# Antibody Fv designs against a Pleurotus DRBM domain-containing protein

Target, a DRBM domain-containing protein from Pleurotus (possibly one domain of it): MPGPPGYNYNSYKRAVHNWGQENGRNIVYETTPSGPASHQVWSCMIYVDGIPGFTGLASAYSKSGAEEAAATQFWAHRDTYA

Starting Fv, with the heavy and light chains each numbered sequentially: VH: DVQLQESGPSLVKPSQTLSLTCSVTGDSVDKIAWSWIRKFPGNRLEYMGYVANKGRTFYNPSLKSRISITRDTSKNQYYLDLNSVTTEDTATYYCANGNFSYWGQGTLVTVSA VL: DIVLTQSPATLSVTPGNSVSLSCRASQSIDLNLHWYQQKSHESPRLLIKFAFIPVSGIPSRFSGSGSGTDFTLSINSVETEDFGMYFCQQTEQLNFTFGGGTKLEIK

Predicted structure:
């Protein structure tokens, strides 16, 4: 999945990583599987400095897909953390 | 396994400063936010604020002129100071980590003449 | 501040029956709603985070639903150990706020 339009990143996860470094913020991804091991759905939440509730919850059929979806959602709301 | 423990006086006189310590084991106070929450008589919970990496803080606006939350990373502790207390500050005080998955046992502080 | 209104204030139930507890927000908080249990003389215990994600170790009879402004905690087949206070909390914005609580008691 390509990164945010108008930026030189190859994924939203890369963009969020660089945003965290630029802003001195601790970014942690937490992923949780549900369902049987052969048909898992993954949910991912992004914590900023360990604080919940600052956007970034998303689900997908793969861990990396859920992480990228959560990063995409976080990126759209990143100004609320700055 | 993360554990938090509040300590400090159980009785404070009006107009004095309420000072509490939270001692943390199993995690470092250096990287994430660490919070104070209080529960008033009648089961009302109030978020008070946090201290986070580099000493950044957030304070509940209703307390901002009276509250200070600080940390000592060498002791792995963080602190609450609440100035100019009144009887309305009587509550059970809790420390908690940033995602609220670990809480201390709570300490009742009574403000009384 | 975002106001969370919990209802009912008290809910009496016979063990074995199912109940639902309501939390309503004064503005949209998306999924940034968390549920806590607090029994007498204990600290709050996080049960459900982000409206519907159970915390590890929480009994499966607890579940959460809702988004935006209307949220529900459901307890299927209430057990005697479930009696106590239940609080919702929003983390959509600072200052974080809690609901006034629902007391779950034996009928």
């Amino acid at each position: 999945m390509p990164g945010p339009p108008g930026y030189n990143y190859n994924s939203y996860k890369r963009a969020v990583h660089n945003w965290g470094q630029e802003n001195g913020r601790n970014i942690v991804y937490e992923t949780t599987p549900s369902g049987p091991a052969s048909h898992q759905v993954w949910s991912c939440m992004i914590y900023v400095d360990g604080i919940p509730g600052f956007t970034g919850l998303a689900s997908a059929y793969s861990k990396s897909g859920a992480e990228e979806a959560a990063a995409t959602q976080f990126w759209a709301h990143r100004d609320t953390y700055a | 396994d993360v554990q938090l423990q509040e300590s400090g006086p159980s009785l404070v006189k009006p107009s004095q400063t309420l000072s509490l310590t939270c001692s943390v084991t199993g995690d470092s106070v250096d990287k994430i936010a660490w919070s104070w929450i209080r529960k008033f008589p009648g089961n009302r919970l109030e978020y008070m604020g946090y201290v986070a990496n580099k000493g950044r803080t957030f304070y509940n606006p209703s307390l901002k002129s009276r509250i200070s939350i600080t940390r000592d990373t060498s002791k792995n502790q963080y602190y609450l100071d609440l100035n100019s207390v009144t009887t309305e500050d009587t509550a059970t005080y809790y420390c908690a980590n940033g995602n609220f998955s670990y809480w201390g046992q709570g300490t009742l502080v009574t403000v009384s003449a | 501040d975002i106001v969370l209104t919990q209802s009912p204030a008290t809910l009496s139930v016979t063990p074995g029956n199912s109940v639902s507890l309501s939390c309503r927000a004064s503005q949209s908080i998306d999924l940034n709603l968390h549920w806590y249990q607090q029994k007498s003389h204990e600290s709050p215990r996080l049960l459900i985070k982000f409206a519907f994600i159970p915390v590890s170790g929480i009994p499966s009879r607890f579940s959460g639903s809702g988004s935006g402004t209307d949220f529900t905690l459901s307890i299927n087949s209430v057990e005697t150990e479930d009696f106590g206070m239940y609080f919702c909390q929003q983390t959509e914005q600072l200052n974080f706020t809690f609901g006034g609580g629902t007391k779950l008691e034996i009928k």

All structures and effects described here are computed predictions, not measurements, and real binding may differ.

Design 1. With heavy A33F and light K49Y, the Fv is predicted to bind much worse. In the parent, heavy Ala33 lies against target Ile51 and makes a backbone hydrogen bond with target Asp49, while light Lys49 forms a salt bridge with target Glu30. The variant has no reliable pose. Crowding by the phenyl ring, loss of the charge pair, or both could be responsible.

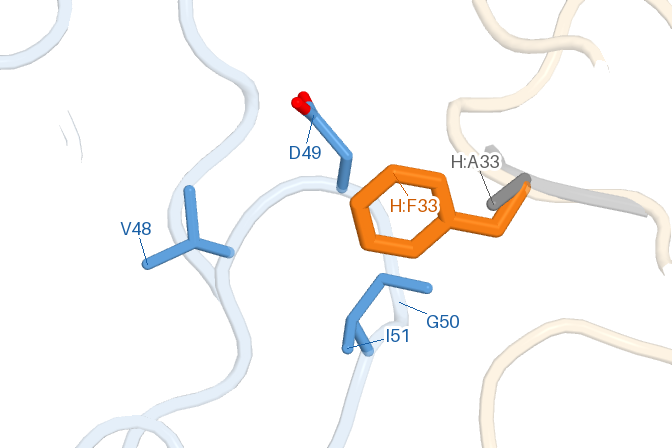
Heavy A33F overlaid on the parent's pose near target Asp49 and Ile51, with the old side chain gray, the new one orange and the target's residues blue. Dashes in these pictures mark polar contacts in a single prediction; the text follows the consensus of the predictions, so the two can differ.

Design 2. Heavy Y50T together with heavy F100Y is predicted to bind much worse. The parent's heavy Tyr50 rests on target Ile51 and its heavy Phe100 on target Pro52, so both changes affect the cover over one hydrophobic stretch of loop. No dependable pose emerges, and this design cannot separate the two effects.

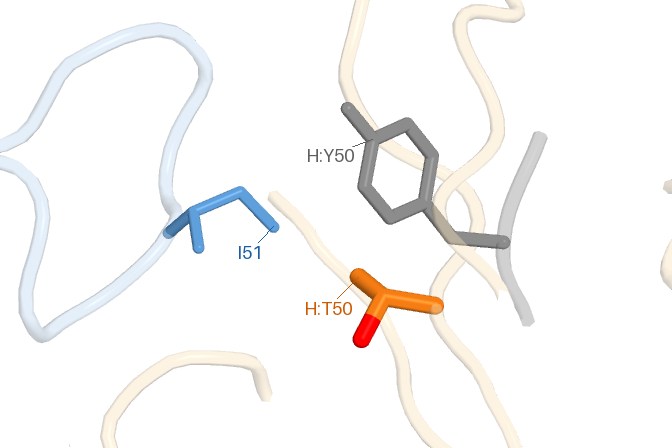
Heavy Y50T beside target Ile51.

Design 3. Light E92M leaves predicted binding about the same. Light Glu92, in CDR-L3, only grazes target Gly53 and Phe54, whereas methionine settles against Phe54. Light Phe52 meanwhile loses target Leu57, which may offset the new contact. The parent is kept.

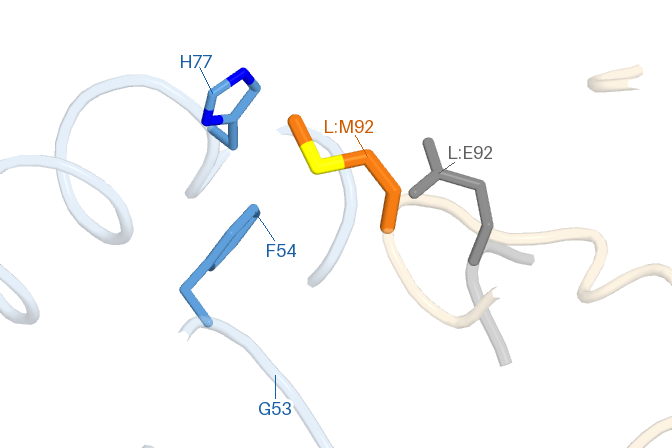
Light E92M near target Gly53 and Phe54.

Design 4. Light N32R is predicted to bind better and becomes the parent. This CDR-L1 position lies against target Gly53 both before and after, and contact with target Leu57 passes from light Phe52 to light Phe50. These small shifts do not clearly explain the gain, though arginine's length and hydrogen-bond donors may suit the loop's backbone.

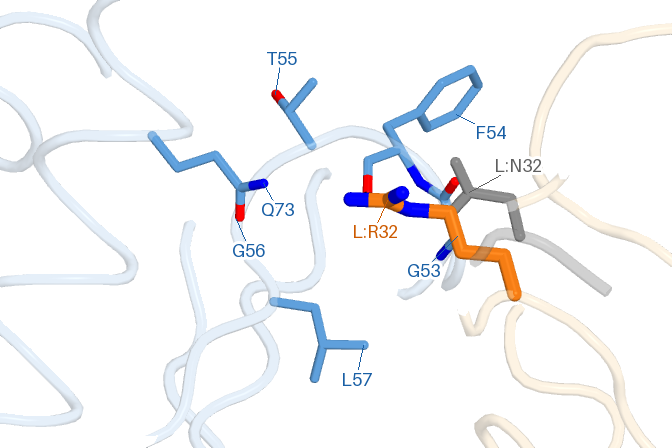
Light N32R beside target residues Gly53 to Leu57.

Design 5. Light Q93E makes no real difference to predicted binding. Neither side chain at this CDR-L3 position keeps in contact with the target. Elsewhere, heavy Asn99 reaches target Pro52 and light Lys49 hydrogen-bonds to target Tyr47, while light Leu94 loses target Phe54. The change is not retained.

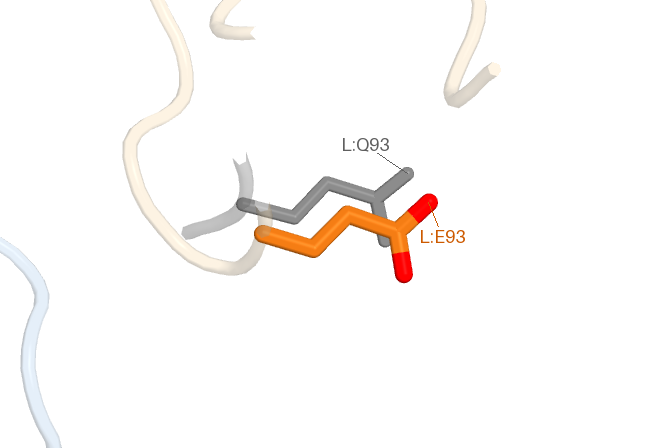
Light Q93E, with no target residue near enough to draw.

Design 6. After heavy I32A, the Fv is predicted to bind worse. Heavy Ile32, in CDR-H1, covers target Asp49 and Gly50, but alanine only brushes Asp49. A methyl group is probably too short to fill the space against this turn.

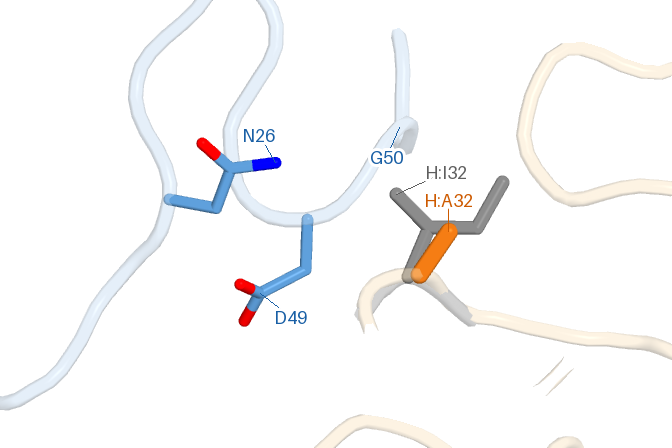
Heavy I32A near target Asp49 and Gly50.

Design 7. Heavy R56I is predicted to bind worse. Heavy Arg56, in CDR-H2, forms a salt bridge with target Asp49 and lies along target Arg25 despite their like charges. Isoleucine cannot make the bridge and hardly reaches Arg25. The bridge and packing seem to be worth more than any relief from repulsion.

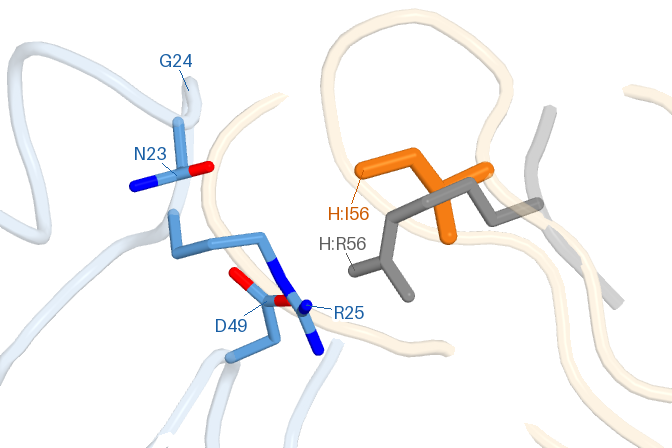
Heavy R56I near target Arg25 and Asp49.

Design 8. With heavy I32D, the Fv is predicted to bind much worse. Aspartate makes only glancing contact with target Asp49 and Gly50, where isoleucine fits closely. Heavy Arg56 also loses its salt bridge to Asp49, although light Lys49 gains a hydrogen bond to target Tyr47. The larger penalty than with alanine suggests that a negative charge beside Asp49 adds to the cost of lost packing.

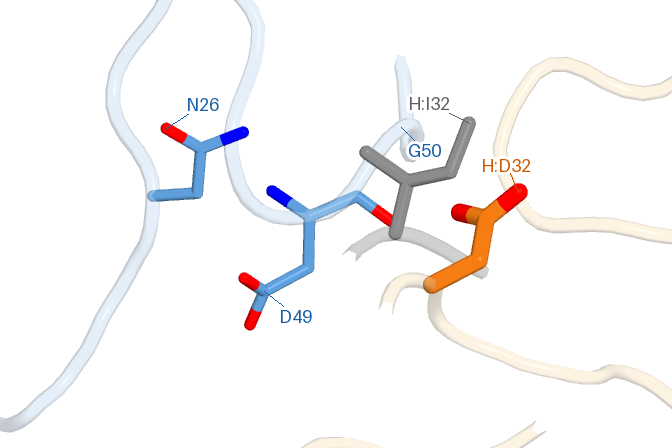
Heavy I32D near target Asp49 and Gly50.

Design 9. The pair heavy N99F and light L31I is predicted to bind worse. In CDR-H3, phenylalanine keeps Asn99's contact with target Tyr47 and touches target Gly50, but the backbone hydrogen bond to Gly50 disappears. Light Ile31 meets target Leu57 as leucine does. Light Phe50 loses target Leu57 and light Ile53 loses target Met45, while heavy Arg56 gains a hydrogen bond to the backbone of target Asn23. The missing Gly50 bond is a plausible cause, but neither change is isolated.

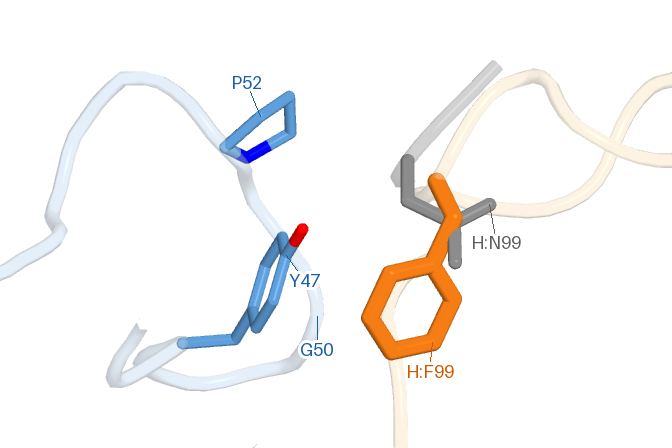
Heavy N99F among target Tyr47, Gly50 and Pro52.

Design 10. Heavy F100Y alone is predicted to bind about as well as the parent, which stays. Either ring in this CDR-H3 position sits on target Pro52, so the hydroxyl appears to be tolerated. This points toward heavy Y50T as the trouble in design 2, although that design has a different parent.

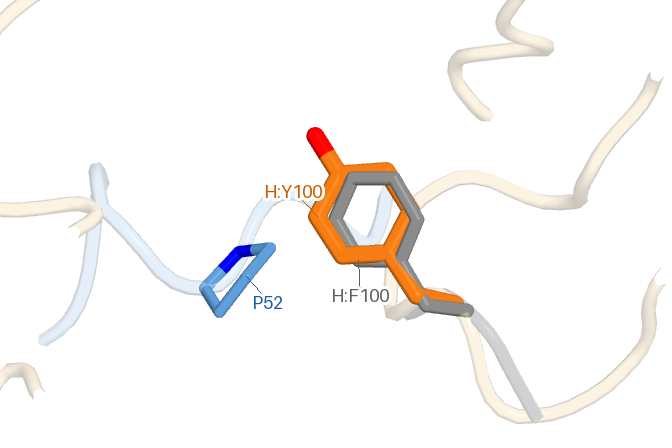
Heavy F100Y beside target Pro52.

Design 11. An Fv carrying heavy Y50K is predicted to bind worse. Lysine still touches target Ile51 from CDR-H2, but it brings a positive charge close to target Arg25. Repulsion and the loss of tyrosine's broad ring may both contribute.

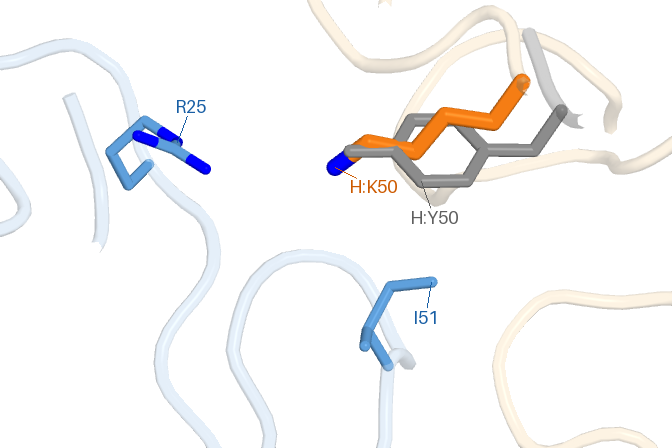
Heavy Y50K near target Arg25 and Ile51.

Design 12. Combining heavy N99S with light Q93E leaves predicted binding essentially unchanged. Serine preserves both the contact with target Tyr47 and the backbone hydrogen bond to target Gly50, so a small polar residue seems sufficient here. Light Glu93 again has no lasting contact. Neither change is adopted at this step.

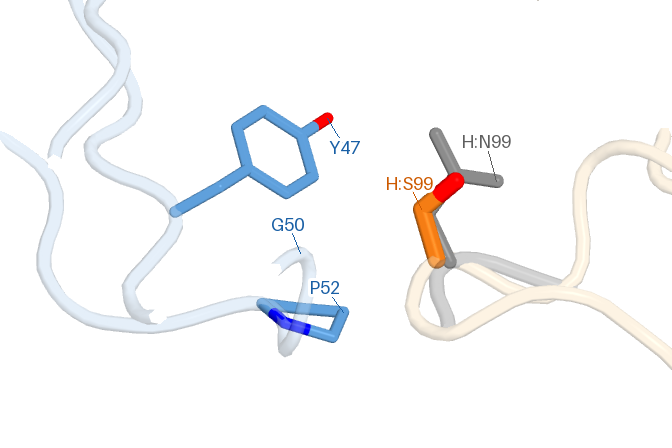
Heavy N99S among target Tyr47, Gly50 and Pro52.

Design 13. With heavy G98A and light L31P, the design is predicted to bind worse. Heavy Gly98, in CDR-H3, just skims target Gly50, Ile51 and Pro52. Alanine presses on Gly50 and Ile51, and neighbouring heavy Asn99 loses target Tyr47. Light Pro31 retains leucine's contact with target Leu57. The methyl group may displace CDR-H3, or proline may strain CDR-L1.

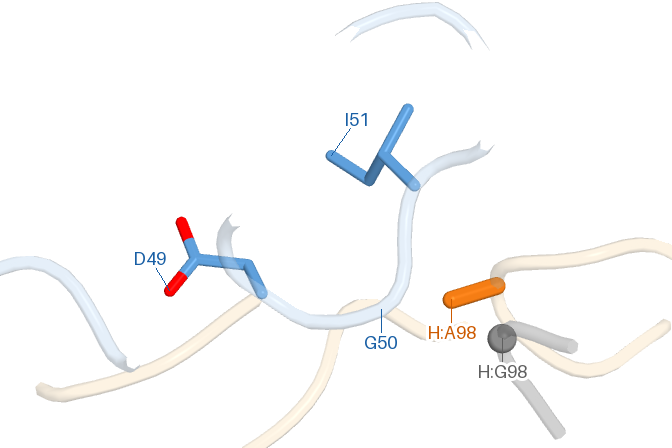
Heavy G98A near target Asp49, Gly50 and Ile51.

Design 14. Heavy N99S plus light E92M is predicted to bind better, and both changes pass into the new parent. Heavy Ser99 keeps the contact with target Tyr47 and the backbone bond to target Gly50. Light position 92 trades a faint contact with target Gly53 for one with target Phe54. Nearby, light Arg32 gains target Thr55 and light Phe96 gains Phe54, while heavy Phe100 leaves target Pro52. A closer light-chain fit on this loop may explain the gain. Both changes appear in earlier neutral designs, so neither can be credited alone.

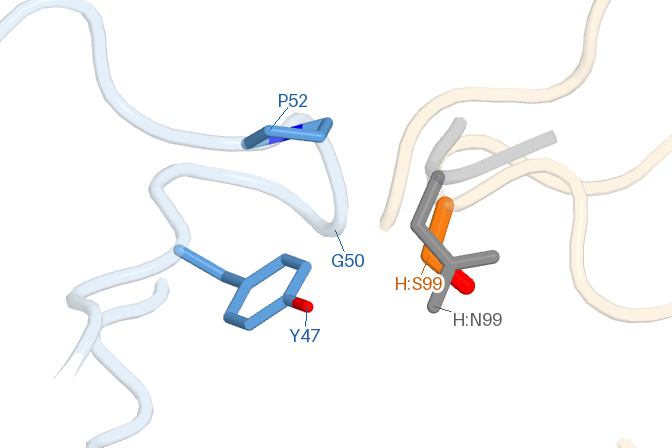
Heavy N99S beside target Tyr47, Gly50 and Pro52.

Design 15. On its own, heavy G98A is predicted to bind worse. Alanine again presses on target Gly50 and Ile51, which glycine merely skims. Light Arg32 moves onto target Gly53, losing its packing on target Thr55 and its hydrogen bond to the backbone of target Phe54. Even a methyl group here seems to push the target loop out of its preferred fit.

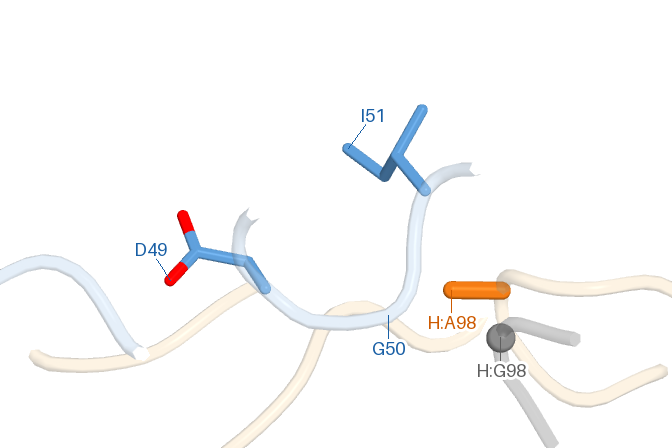
Heavy G98A beside target Asp49, Gly50 and Ile51.

Design 16. When heavy R56L is paired with heavy G98M, the Fv is predicted to bind much worse. No trustworthy pose is found. Leucine cannot replace arginine's salt bridge to target Asp49, and methionine adds bulk where glycine just clears target Gly50 to Pro52. Designs 7 and 15 suggest that both changes could hurt.

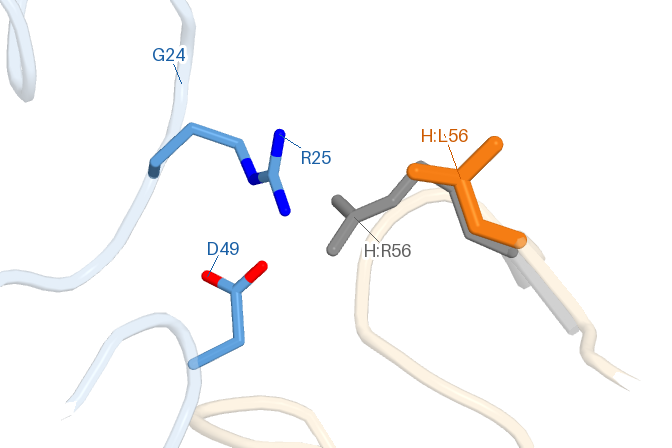
Heavy R56L overlaid on the parent's pose near target Gly24, Arg25 and Asp49.

Design 17. Heavy Y50G with light I53V is predicted to bind much worse. Heavy Tyr50 touches target Ile51 only lightly in this parent, and glycine makes no stable contact. In CDR-L2, light Val53 meets target Met45 where isoleucine meets target Thr32. Heavy Ala52, Lys54 and Phe58 pick up target Asp49, Gly24 and Ile51 respectively. However, heavy Ile32 loses target Gly50, heavy Ser99 loses target Tyr47, and the heavy Arg56 salt bridge breaks. This rearrangement suggests that the tyrosine supports the site's shape, though the light change may share the blame.

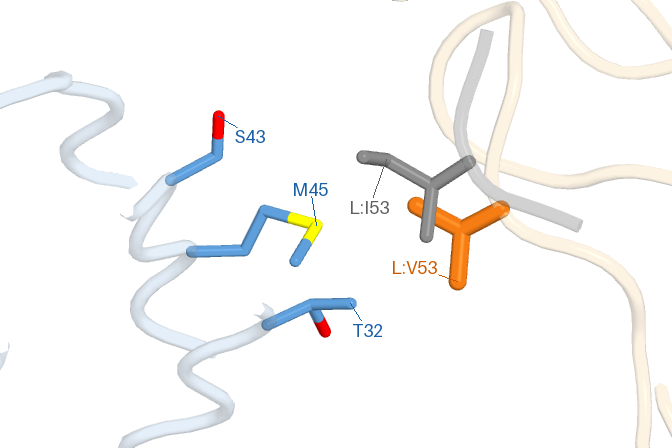
Light I53V near target Thr32, Ser43 and Met45.

The best overall is design 14, carrying heavy N99S, light N32R and light E92M. It is predicted to bind much better than the starting Fv, with moderate confidence in the modelled interface.

Final sequence: VH: DVQLQESGPSLVKPSQTLSLTCSVTGDSVDKIAWSWIRKFPGNRLEYMGYVANKGRTFYNPSLKSRISITRDTSKNQYYLDLNSVTTEDTATYYCANGSFSYWGQGTLVTVSA VL: DIVLTQSPATLSVTPGNSVSLSCRASQSIDLRLHWYQQKSHESPRLLIKFAFIPVSGIPSRFSGSGSGTDFTLSINSVETEDFGMYFCQQTMQLNFTFGGGTKLEIK

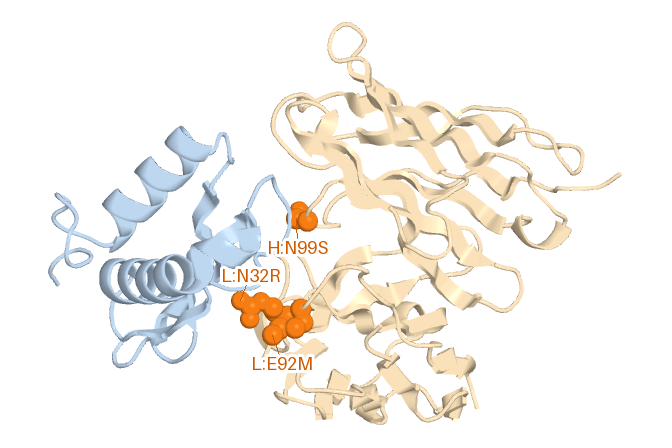
The final complex, with the target pale blue, the binder pale orange and the side chains that differ from the start as orange spheres.

The predictions favor a binder that follows the target loop from Asp49 to Thr55 closely. At its acidic end, they favor a positive side chain at heavy 56 to pair with target Asp49, and a bulky hydrophobic one at heavy 32 to cover Asp49 and Gly50. Heavy Ala33 and a small polar residue at heavy 99 make backbone hydrogen bonds to those same two target residues. Heavy 98 does best as glycine and heavy 50 as tyrosine, while heavy 100 accepts phenylalanine or tyrosine.

On the light chain, the predictions favor arginine at position 32, which in the final model hydrogen-bonds to the backbone of target Gly53, Phe54 and Thr55. Light Phe50 spans target Met45, Tyr47, Pro52 and Leu57, light Leu94 and Phe96 cover target Phe54, and light Lys49 pairs with target Glu30, although none of these is tested alone. The changes to avoid are a short or acidic residue at heavy 32, an aliphatic replacement for heavy Arg56, a positive charge at heavy 50 and added bulk at heavy 98. Large rings at heavy 33 and 99 are also suspect, on the evidence of paired changes only.